# Designing a nanobody against a Herbaspirillum phosphopantetheine-binding protein

The target, a phosphopantetheine-binding protein from Herbaspirillum: MEWINIINEVVPYTMGGARNGVKLTGEEESFYDVGLDSLDVAALSVYLCEVLAVPPSVERNGDLGNIADMIAFLDQHAVRRNLTVPQIRALLD

The starting nanobody, numbered sequentially rather than by an antibody scheme: QVQLVETGGGLVQPGGSLRLSCTASGFTFSDEYTTWYRQAPGKQRELVAVIWRSSGIANYTDSVRGRFTISRDNTKNMVYLQMNSLKPEDTAVYYCNVVLNKSWGQGTQVTVSS

In silico complex, binder last:
């Protein structure tokens, strides 16, 4: 599972293009270290939950402090798996 | 066909309040994460608020936190943005949307000016 790649594909869609230059390179980075604020992180979580069909019963708001925390959450709860980059883009485009 | 219609904009003085409404056809808001965006002249559209589909918890951009409240009325299939303590920098066209919807409505103009 290439969670970093999936997250990087979703980031540009969350803010209407305002964050197009943001790229995550490792799991130990804080989202805030790469220029995302708390609303950016919430929006990213919302978009990822929608794309990966995370059940509403496990929703989390503001709990994810770094990329590793988000990856662990997605790895535990994502239902729609095995998405390719073209499939992700088709959902978001 | 999904359509989103924003209403409730207008001209208000600084410190004033407006309530924006978002109505939809073709889907139910209780099944969706709903967002409010705004676009000021010459600027990119920016995310203002999001409401989570199950919990109803909301997140806001820093500049509006404490002043704006996003809410959902599932009995009317409507989402609202209550805007209090409005400032001139809140002047923009406001749009609602849902996460995977690719069509934007016309928006509603909010102008805060003395």
């Amino acid at each position: 599972m290439e969670w970093i790649n999936i997250i990087n594909e979703v980031v540009p869609y969350t803010m209407g293009g305002a964050r197009n230059g943001v790229k995550l390179t490792g799991e130990e980075e804080s989202f805030y270290d790469v220029g995302l604020d708390s609303l950016d992180v919430a929006a990213l979580s919302v978009y990822l939950c929608e794309v990966l069909a995370v059940p509403p019963s496990v929703e989390r708001n503001g709990d994810l402090g770094n990329i590793a925390d988000m990856i662990a959450f997605l790895d535990q709860h994502a239902v729609r798996r095995n998405l390719t980059v073209p499939q992700i883009r088709a959902l978001l485009d | 066909q999904v359509q989103l219609v924003e209403t409730g904009g207008g001209l208000v003085q600084p410190g004033g309040s407006l309530r924006l409404s978002c109505t939809a056809s073709g889907f139910t808001f209780s099944d969706e994460y709903t967002t409010w965006y705004r676009q000021a002249p010459g600027k990119q559209r920016e995310l203002v608020a999001v409401i989570w589909r199950s919990s109803g918890i909301a997140n806001y951009t820093d500049s509006v936190r404490g002043r704006f409240t996003i809410s959902r009325d599932n009995t009317k299939n409507m989402v609202y943005l209550q805007m209090n303590s409005l400032k001139p920098e809140d002047t923009a066209v406001y749009y609602c949307n849902v996460v995977l919807n690719k069509s934007w409505g016309q928006g509603t103009q909010v102008t805060v000016s003395s």

All structures and binding effects described here were predicted by computation, not measured.

## CDR2 beside the target's Pro56 to Asn61 loop

The first candidate swapped Ser54 to Gly in the binder's CDR2. The serine lay against target Pro56 and Glu59, and its backbone hydrogen-bonded to Glu59. Predicted binding was essentially unchanged, so the starting sequence remained the working design. Glycine only grazed Glu59, and binder Ser55 lost its backbone bond to that residue, while binder Lys102 gained contact with target Leu92. The serine side chain appeared dispensable.

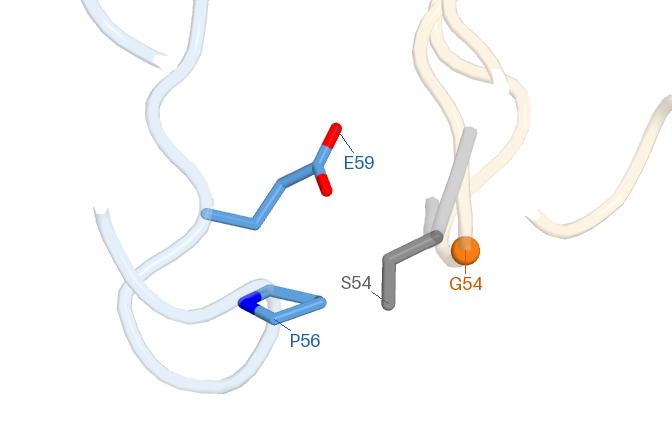
Ser54 to Gly beside target Pro56 and Glu59, with the old side chain in gray, the new residue in orange and target residues in blue. The close-ups each come from a single predicted structure, whose polar contacts are dashed; the text goes by what most predictions agree on, which may be fewer bonds.

The next swap was Trp52 to Leu, where the tryptophan spread across target Ser45, Val46, Glu59, Arg60 and Asn61. This candidate ranked better and became the working design. Leucine touched only Glu59 and Asn61, but other binder residues engaged: Val50 met target Leu39, the Ala58 backbone bonded to target Asn61, and Asn59 bonded to the backbone of target Ser38. A smaller hydrophobic side chain may have let the neighboring strand settle closer.

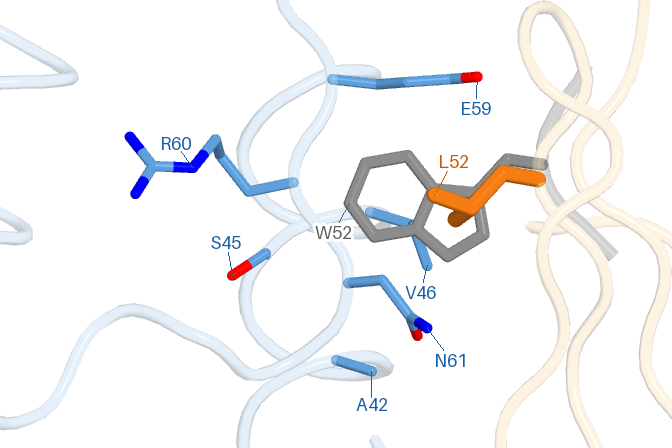
Trp52 to Leu, with target Ser45, Val46, Glu59, Arg60 and Asn61.

## The CDR loops across the target's helices and loop

Tyr33 to His in CDR1 was paired with Lys102 to Ala in CDR3. The tyrosine rested on target Val46, Cys49, Glu50 and Glu59, and hydrogen-bonded to Glu59. The lysine bonded to the backbone of target Ala90 and touched Leu92 and Asp93. Predicted binding was far weaker, and no reliable binding position emerged. Both side chains had been shortened, and this candidate could not separate their effects.

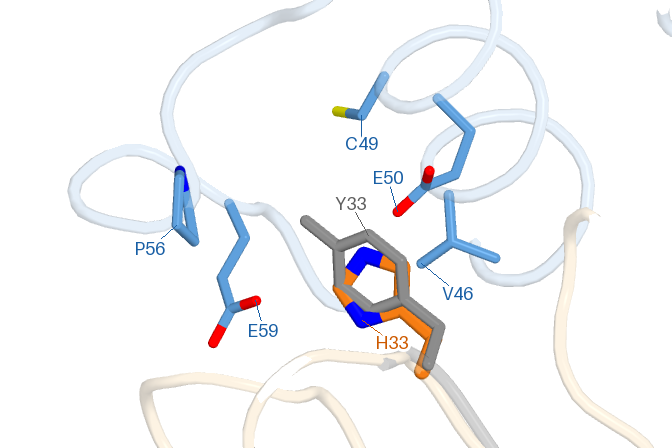
Tyr33 to His, overlaid on the earlier pose, with target Val46, Cys49, Glu50 and Glu59.

Another candidate changed Ile57 to Thr, at a CDR2 position that leaned on target Asn61. It ranked worse. Threonine still reached Asn61, but binder Asn59 lost its hydrogen bonds to target Ser38. The larger, nonpolar isoleucine may have helped hold this stretch in place.

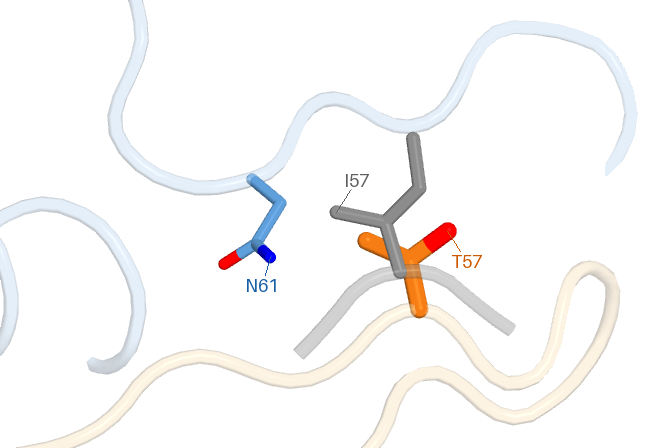
Ile57 to Thr next to target Asn61.

In CDR3, Val99 to Leu came with Lys102 to Arg. The valine nestled against target Val46, Tyr47 and Glu50, while the lysine reached Ala90, Leu92 and Asp93 at the target's C-terminus. The pair ranked far worse, and the complex could not be modelled with confidence. Each swap kept its chemical class, so size or shape was a plausible problem at either site.

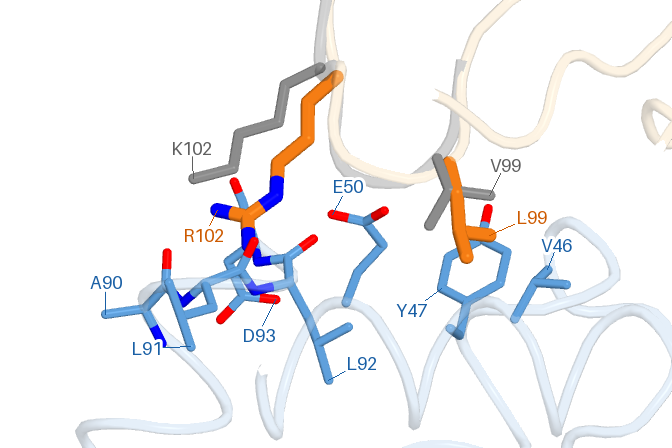
Val99 to Leu and Lys102 to Arg, overlaid on the earlier pose, with target Val46, Tyr47, Glu50 and Ala90 to Asp93.

Ser54 to Asp altered the binder serine that touched target Pro56 and Glu59. Predicted binding was probably weaker. Aspartate kept the Pro56 contact and the backbone bond to Glu59, but binder Ser55 lost a hydrogen bond to Glu59, and binder Asn59 lost one to target Ser38. Since glycine had been tolerated, any cost more likely came from placing a negative charge near Glu59 than from removing serine.

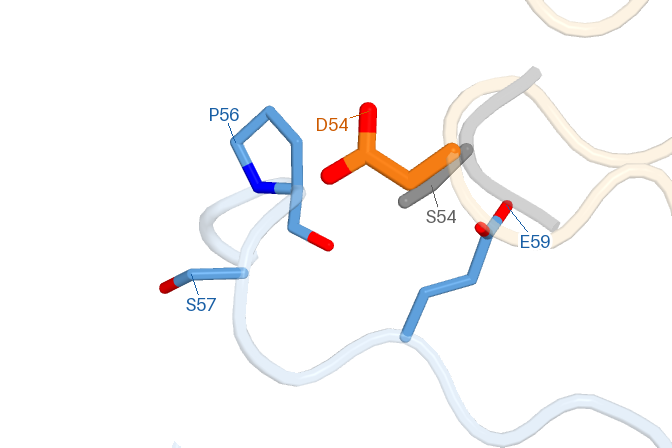
Ser54 to Asp, with target Pro56, Ser57 and Glu59.

Gly56 to Phe was combined with Leu100 to Tyr. The binder's glycine only brushed target Glu59, and its leucine lay on target Tyr47 and Glu50. This candidate ranked far worse and had no dependable pose. Either ring might have been hard to accommodate, and glycine often permits turn geometries that other residues resist.

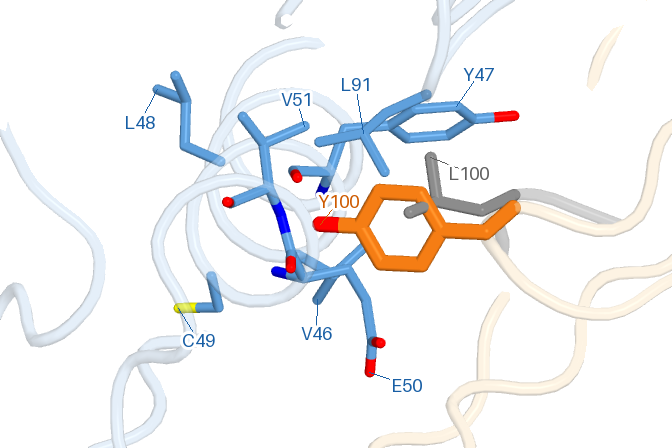
Leu100 to Tyr, overlaid on the earlier pose, with target Val46 to Val51 and Leu91.

Ala58 to Gln changed a CDR2 residue whose backbone hydrogen-bonded to target Asn61. Predicted binding became much weaker. Glutamine made no lasting target contact, and the losses spread: binder Tyr33 lost its bond to target Glu59, Leu52 left target Asn61, and Ser54 left target Pro56. The longer side chain may have shifted CDR2, showing how a residue that binds through its backbone can still be sensitive to replacement.

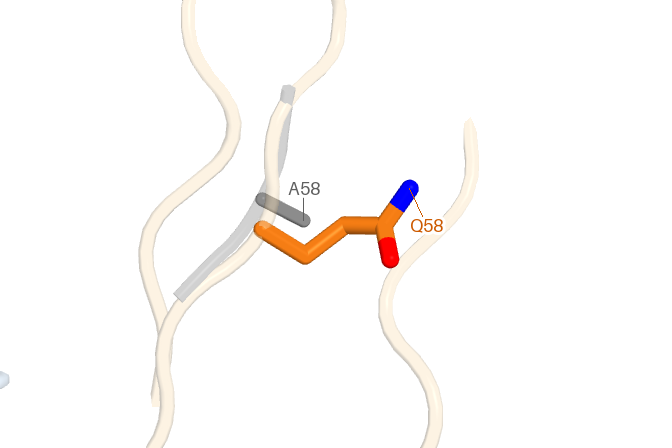
Ala58 to Gln, with no target residue near enough to be drawn.

The binder next received Asn59 to His and Val99 to Tyr. The asparagine hydrogen-bonded to target Ser38 and Asn61 and touched Leu39 and Ala42, while the valine sat on target Val46, Tyr47 and Glu50. The result ranked far worse, with the nanobody's placement uncertain. Histidine might have broken the polar network, or tyrosine might have crowded the helix.

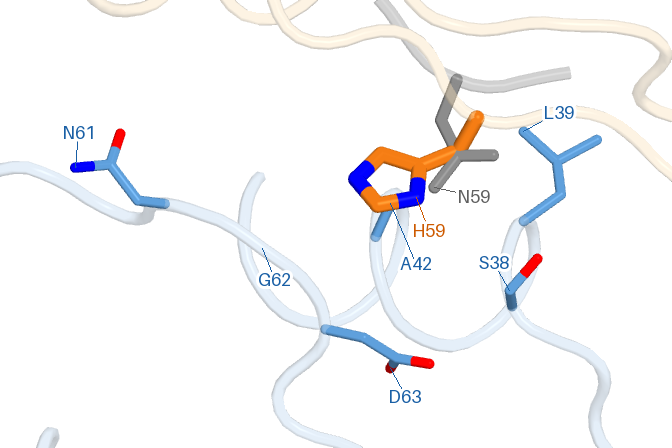
Asn59 to His, with target Ser38, Leu39, Ala42 and Asn61.

Tyr33 to Trp was tried alone, replacing the ring that lay on target Val46, Cys49 and Glu50 and bonded to Glu59. Predicted binding was far weaker, and no convincing complex formed. Tryptophan is bulkier and lacks the hydroxyl, so aromatic character alone seemed insufficient here.

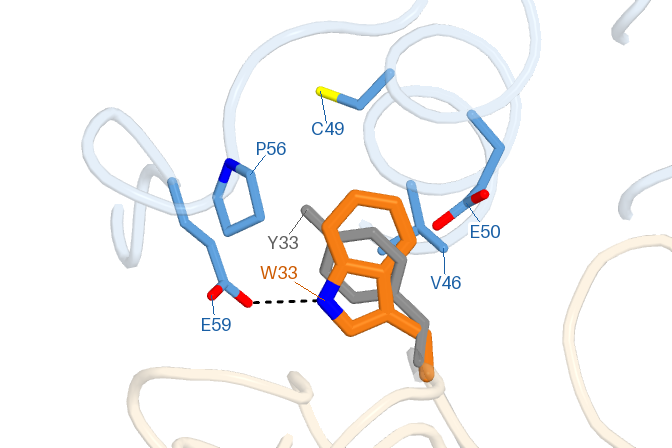
Tyr33 to Trp, with target Val46, Cys49, Glu50 and Glu59.

Val99 to Ile and Leu100 to Gln changed adjacent CDR3 residues. Both touched target Tyr47 and Glu50, and the valine also met Val46. The candidate ranked far worse, without a trustworthy pose. Extra bulk at binder position 99 or lost hydrophobic contact at 100 could each have been responsible.

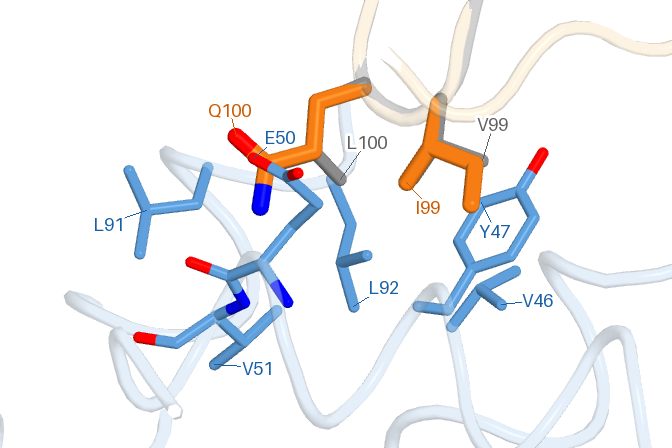
Val99 to Ile and Leu100 to Gln, overlaid on the earlier pose, with target Val46, Tyr47, Glu50 and Val51.

## Around the target's Glu50, Glu59 and C-terminus

Ser55 to Gly removed a CDR2 hydroxyl, at a residue that hydrogen-bonded to target Glu59 through both backbone and side chain. Predicted binding was weaker. Glycine kept no stable target contact. Binder Ser54 also left target Pro56, and binder Ala58 and Asn59 lost bonds to target Asn61 and Ser38, respectively. The hydroxyl's hold on the carboxylate probably helped steady the loop.

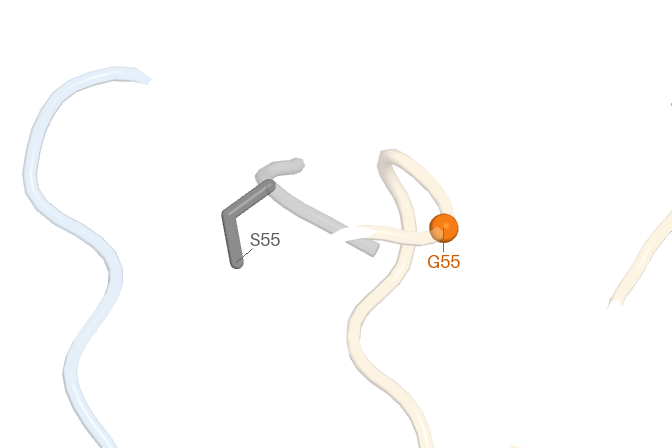
Ser55 to Gly, with the earlier binder overlaid on the new pose and no target residue close enough to be drawn.

Lys102 to Arg was then tested by itself. The lysine bonded to the backbone of target Ala90 and lay against Leu92 and Asp93. This candidate ranked worse. Arginine touched Asp93 and bonded to its backbone but lost Ala90 and Leu92. Far away, binder Leu52 and Ala58 let go of target Asn61, and Asn59 lost its bond to the backbone of target Ser38. The broader charged group may have shifted the whole nanobody. The drop was smaller than with Val99 to Leu included, suggesting that leucine had added its own cost.

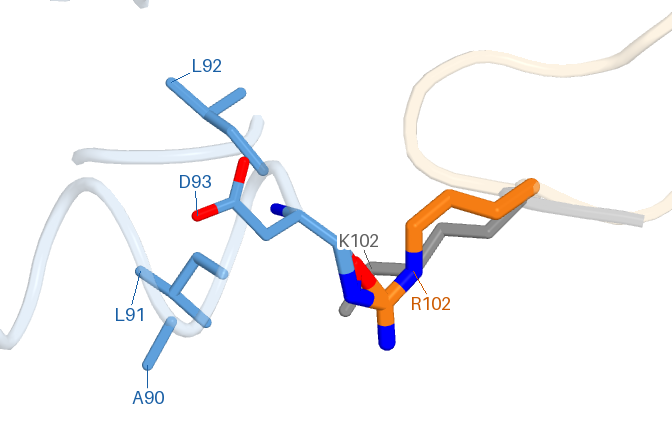
Lys102 to Arg, with target Ala90, Leu91, Leu92 and Asp93.

Arg53 to Lys and Ser55 to Thr came together in CDR2. The arginine formed a salt bridge with target Glu50, touched Pro56 and made a backbone hydrogen bond to Glu59, the residue also held by the serine. Predicted binding was far stronger, and both swaps entered the working design. Lysine kept the salt bridge and the Pro56 contact, though not the backbone bond. Threonine preserved serine's hydrogen bonds and also packed against Glu59. Its methyl group may have improved the fit, or the slimmer lysine may have suited the site, but neither swap was tested alone.

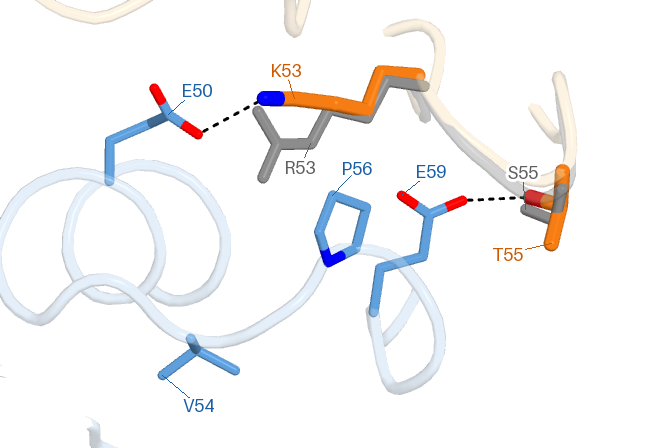
Arg53 to Lys and Ser55 to Thr, with target Glu50, Val54, Pro56 and Glu59.

In this working design, binder Lys102 bonded to the backbones of target Ala90 and Asp93, and the next swap was Lys102 to Asn. It ranked far worse, leaving no well-defined pose. Asparagine is short and neutral, whereas lysine can carry a positive charge to the exposed carbonyls at a helix end. Together with the arginine result, this suggested that reach, charge and shape all mattered.

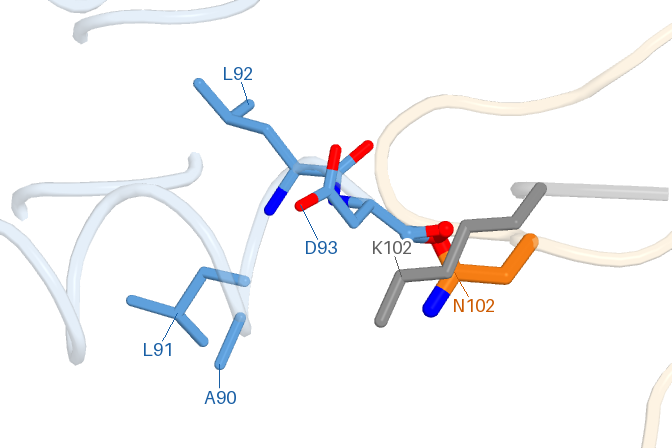
Lys102 to Asn, with target Ala90 to Asp93.

Tyr33 to His returned as a single swap, with the tyrosine now on target Val46, Glu50 and Glu59 and hydrogen-bonded to Glu59. Predicted binding weakened sharply. Histidine kept Val46 and Glu50 but bonded to Glu50 instead of Glu59. Binder Leu52 traded target Glu59 for Val46, and Ser54 lost its Pro56 contact and its bond to Glu59. With both a smaller and a larger ring disfavored, tyrosine's length and hydroxyl seemed matched to the span between the target's helix and loop.

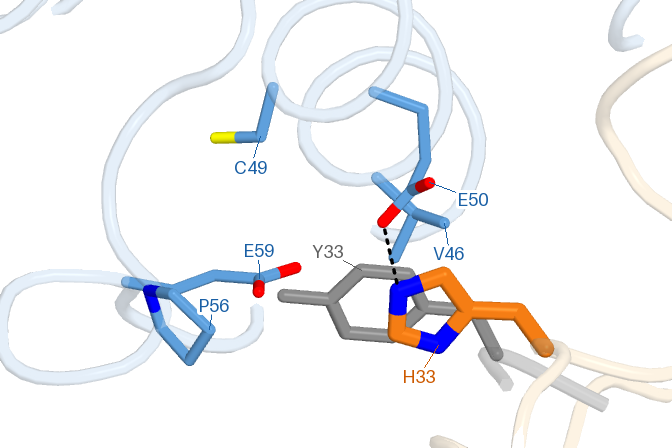
Tyr33 to His, with target Val46, Glu50, Pro56 and Glu59.

Lys53 to Tyr was paired with Leu100 to Lys. The binder's lysine bridged to target Glu50 and touched Pro56, while its leucine covered target Tyr47 and Glu50. The candidate ranked far worse and could not be placed reliably. Tyrosine cannot form the salt bridge, and a new positive charge at 100 evidently did not rescue the design, although either swap could have caused the drop.

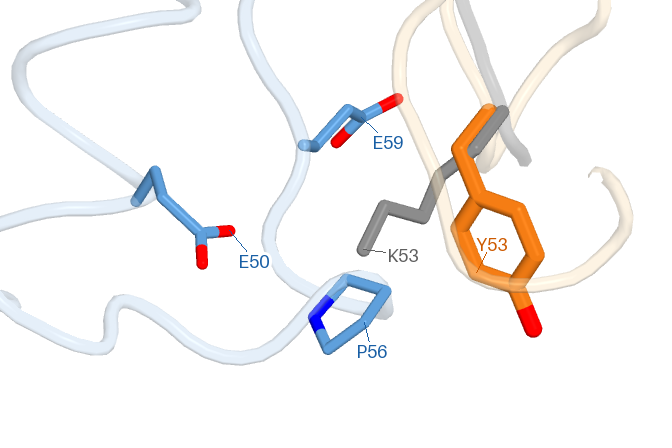
Lys53 to Tyr, with target Glu50, Pro56 and Glu59.

Ser54 to Arg came with Gly56 to Tyr. The serine touched target Pro56 and Glu59, with a backbone bond to the latter, and the glycine only skimmed Glu59. Predicted binding was much weaker. Arginine kept Pro56 and the backbone bond but formed no salt bridge, and tyrosine found no steady partner. Binder Arg65 gained a bond to target Ser38, but Tyr33 lost packing against target Glu59, Ala58 its bond to target Asn61, and Asn59 its bond to the Ser38 backbone. Either large side chain may have distorted the CDR2 turn.

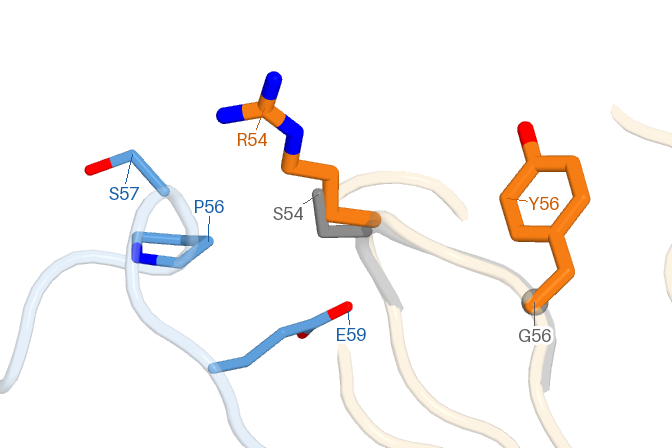
Ser54 to Arg and Gly56 to Tyr, with target Pro56, Ser57 and Glu59.

## The whole interface

The best design carried Trp52 to Leu, Arg53 to Lys and Ser55 to Thr. It ranked far better than the start, and its predicted interface was moderately confident.

Its sequence: QVQLVETGGGLVQPGGSLRLSCTASGFTFSDEYTTWYRQAPGKQRELVAVILKSTGIANYTDSVRGRFTISRDNTKNMVYLQMNSLKPEDTAVYYCNVVLNKSWGQGTQVTVSS

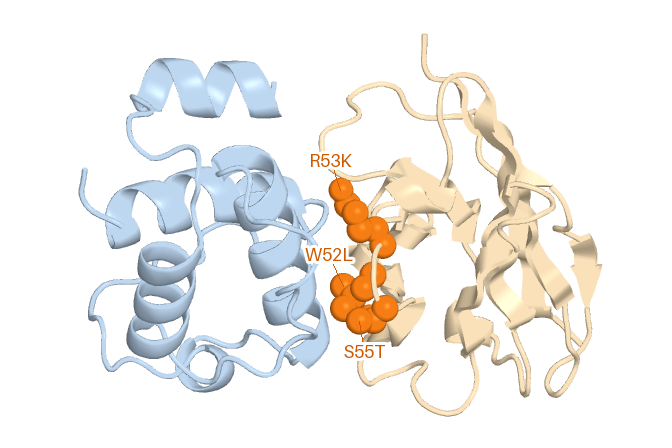
The final complex, with the target in pale blue, the binder in pale orange and the side chains that differ from the start as orange spheres.

The predictions favored a binder that surrounded target Glu59 with hydrogen-bond donors: tyrosine at 33, a small hydroxyl side chain at 55, and the backbone of 54 and 55. A positive residue at 53 paired with target Glu50. Along the target's Ser38, Leu39 and Asn61, they favored leucine over tryptophan at 52, isoleucine at 57 and alanine at 58, with binder Asn59 supplying hydrogen bonds.

In CDR3, the predictions favored lysine at 102 for the target's C-terminal backbone. The compact hydrophobic Val99 and Leu100 covered the helix around target Tyr47, although they, like binder Asn59 and Gly56, were changed only in paired swaps.

The modelled results argued against other rings at 33, glycine at 55, a long side chain at 58, arginine or asparagine at 102, and probably a negative charge at 54. Most candidates that added bulk also ranked worse. This target appeared to prefer modest side chains that preserved the hydrogen bonds of their neighbors.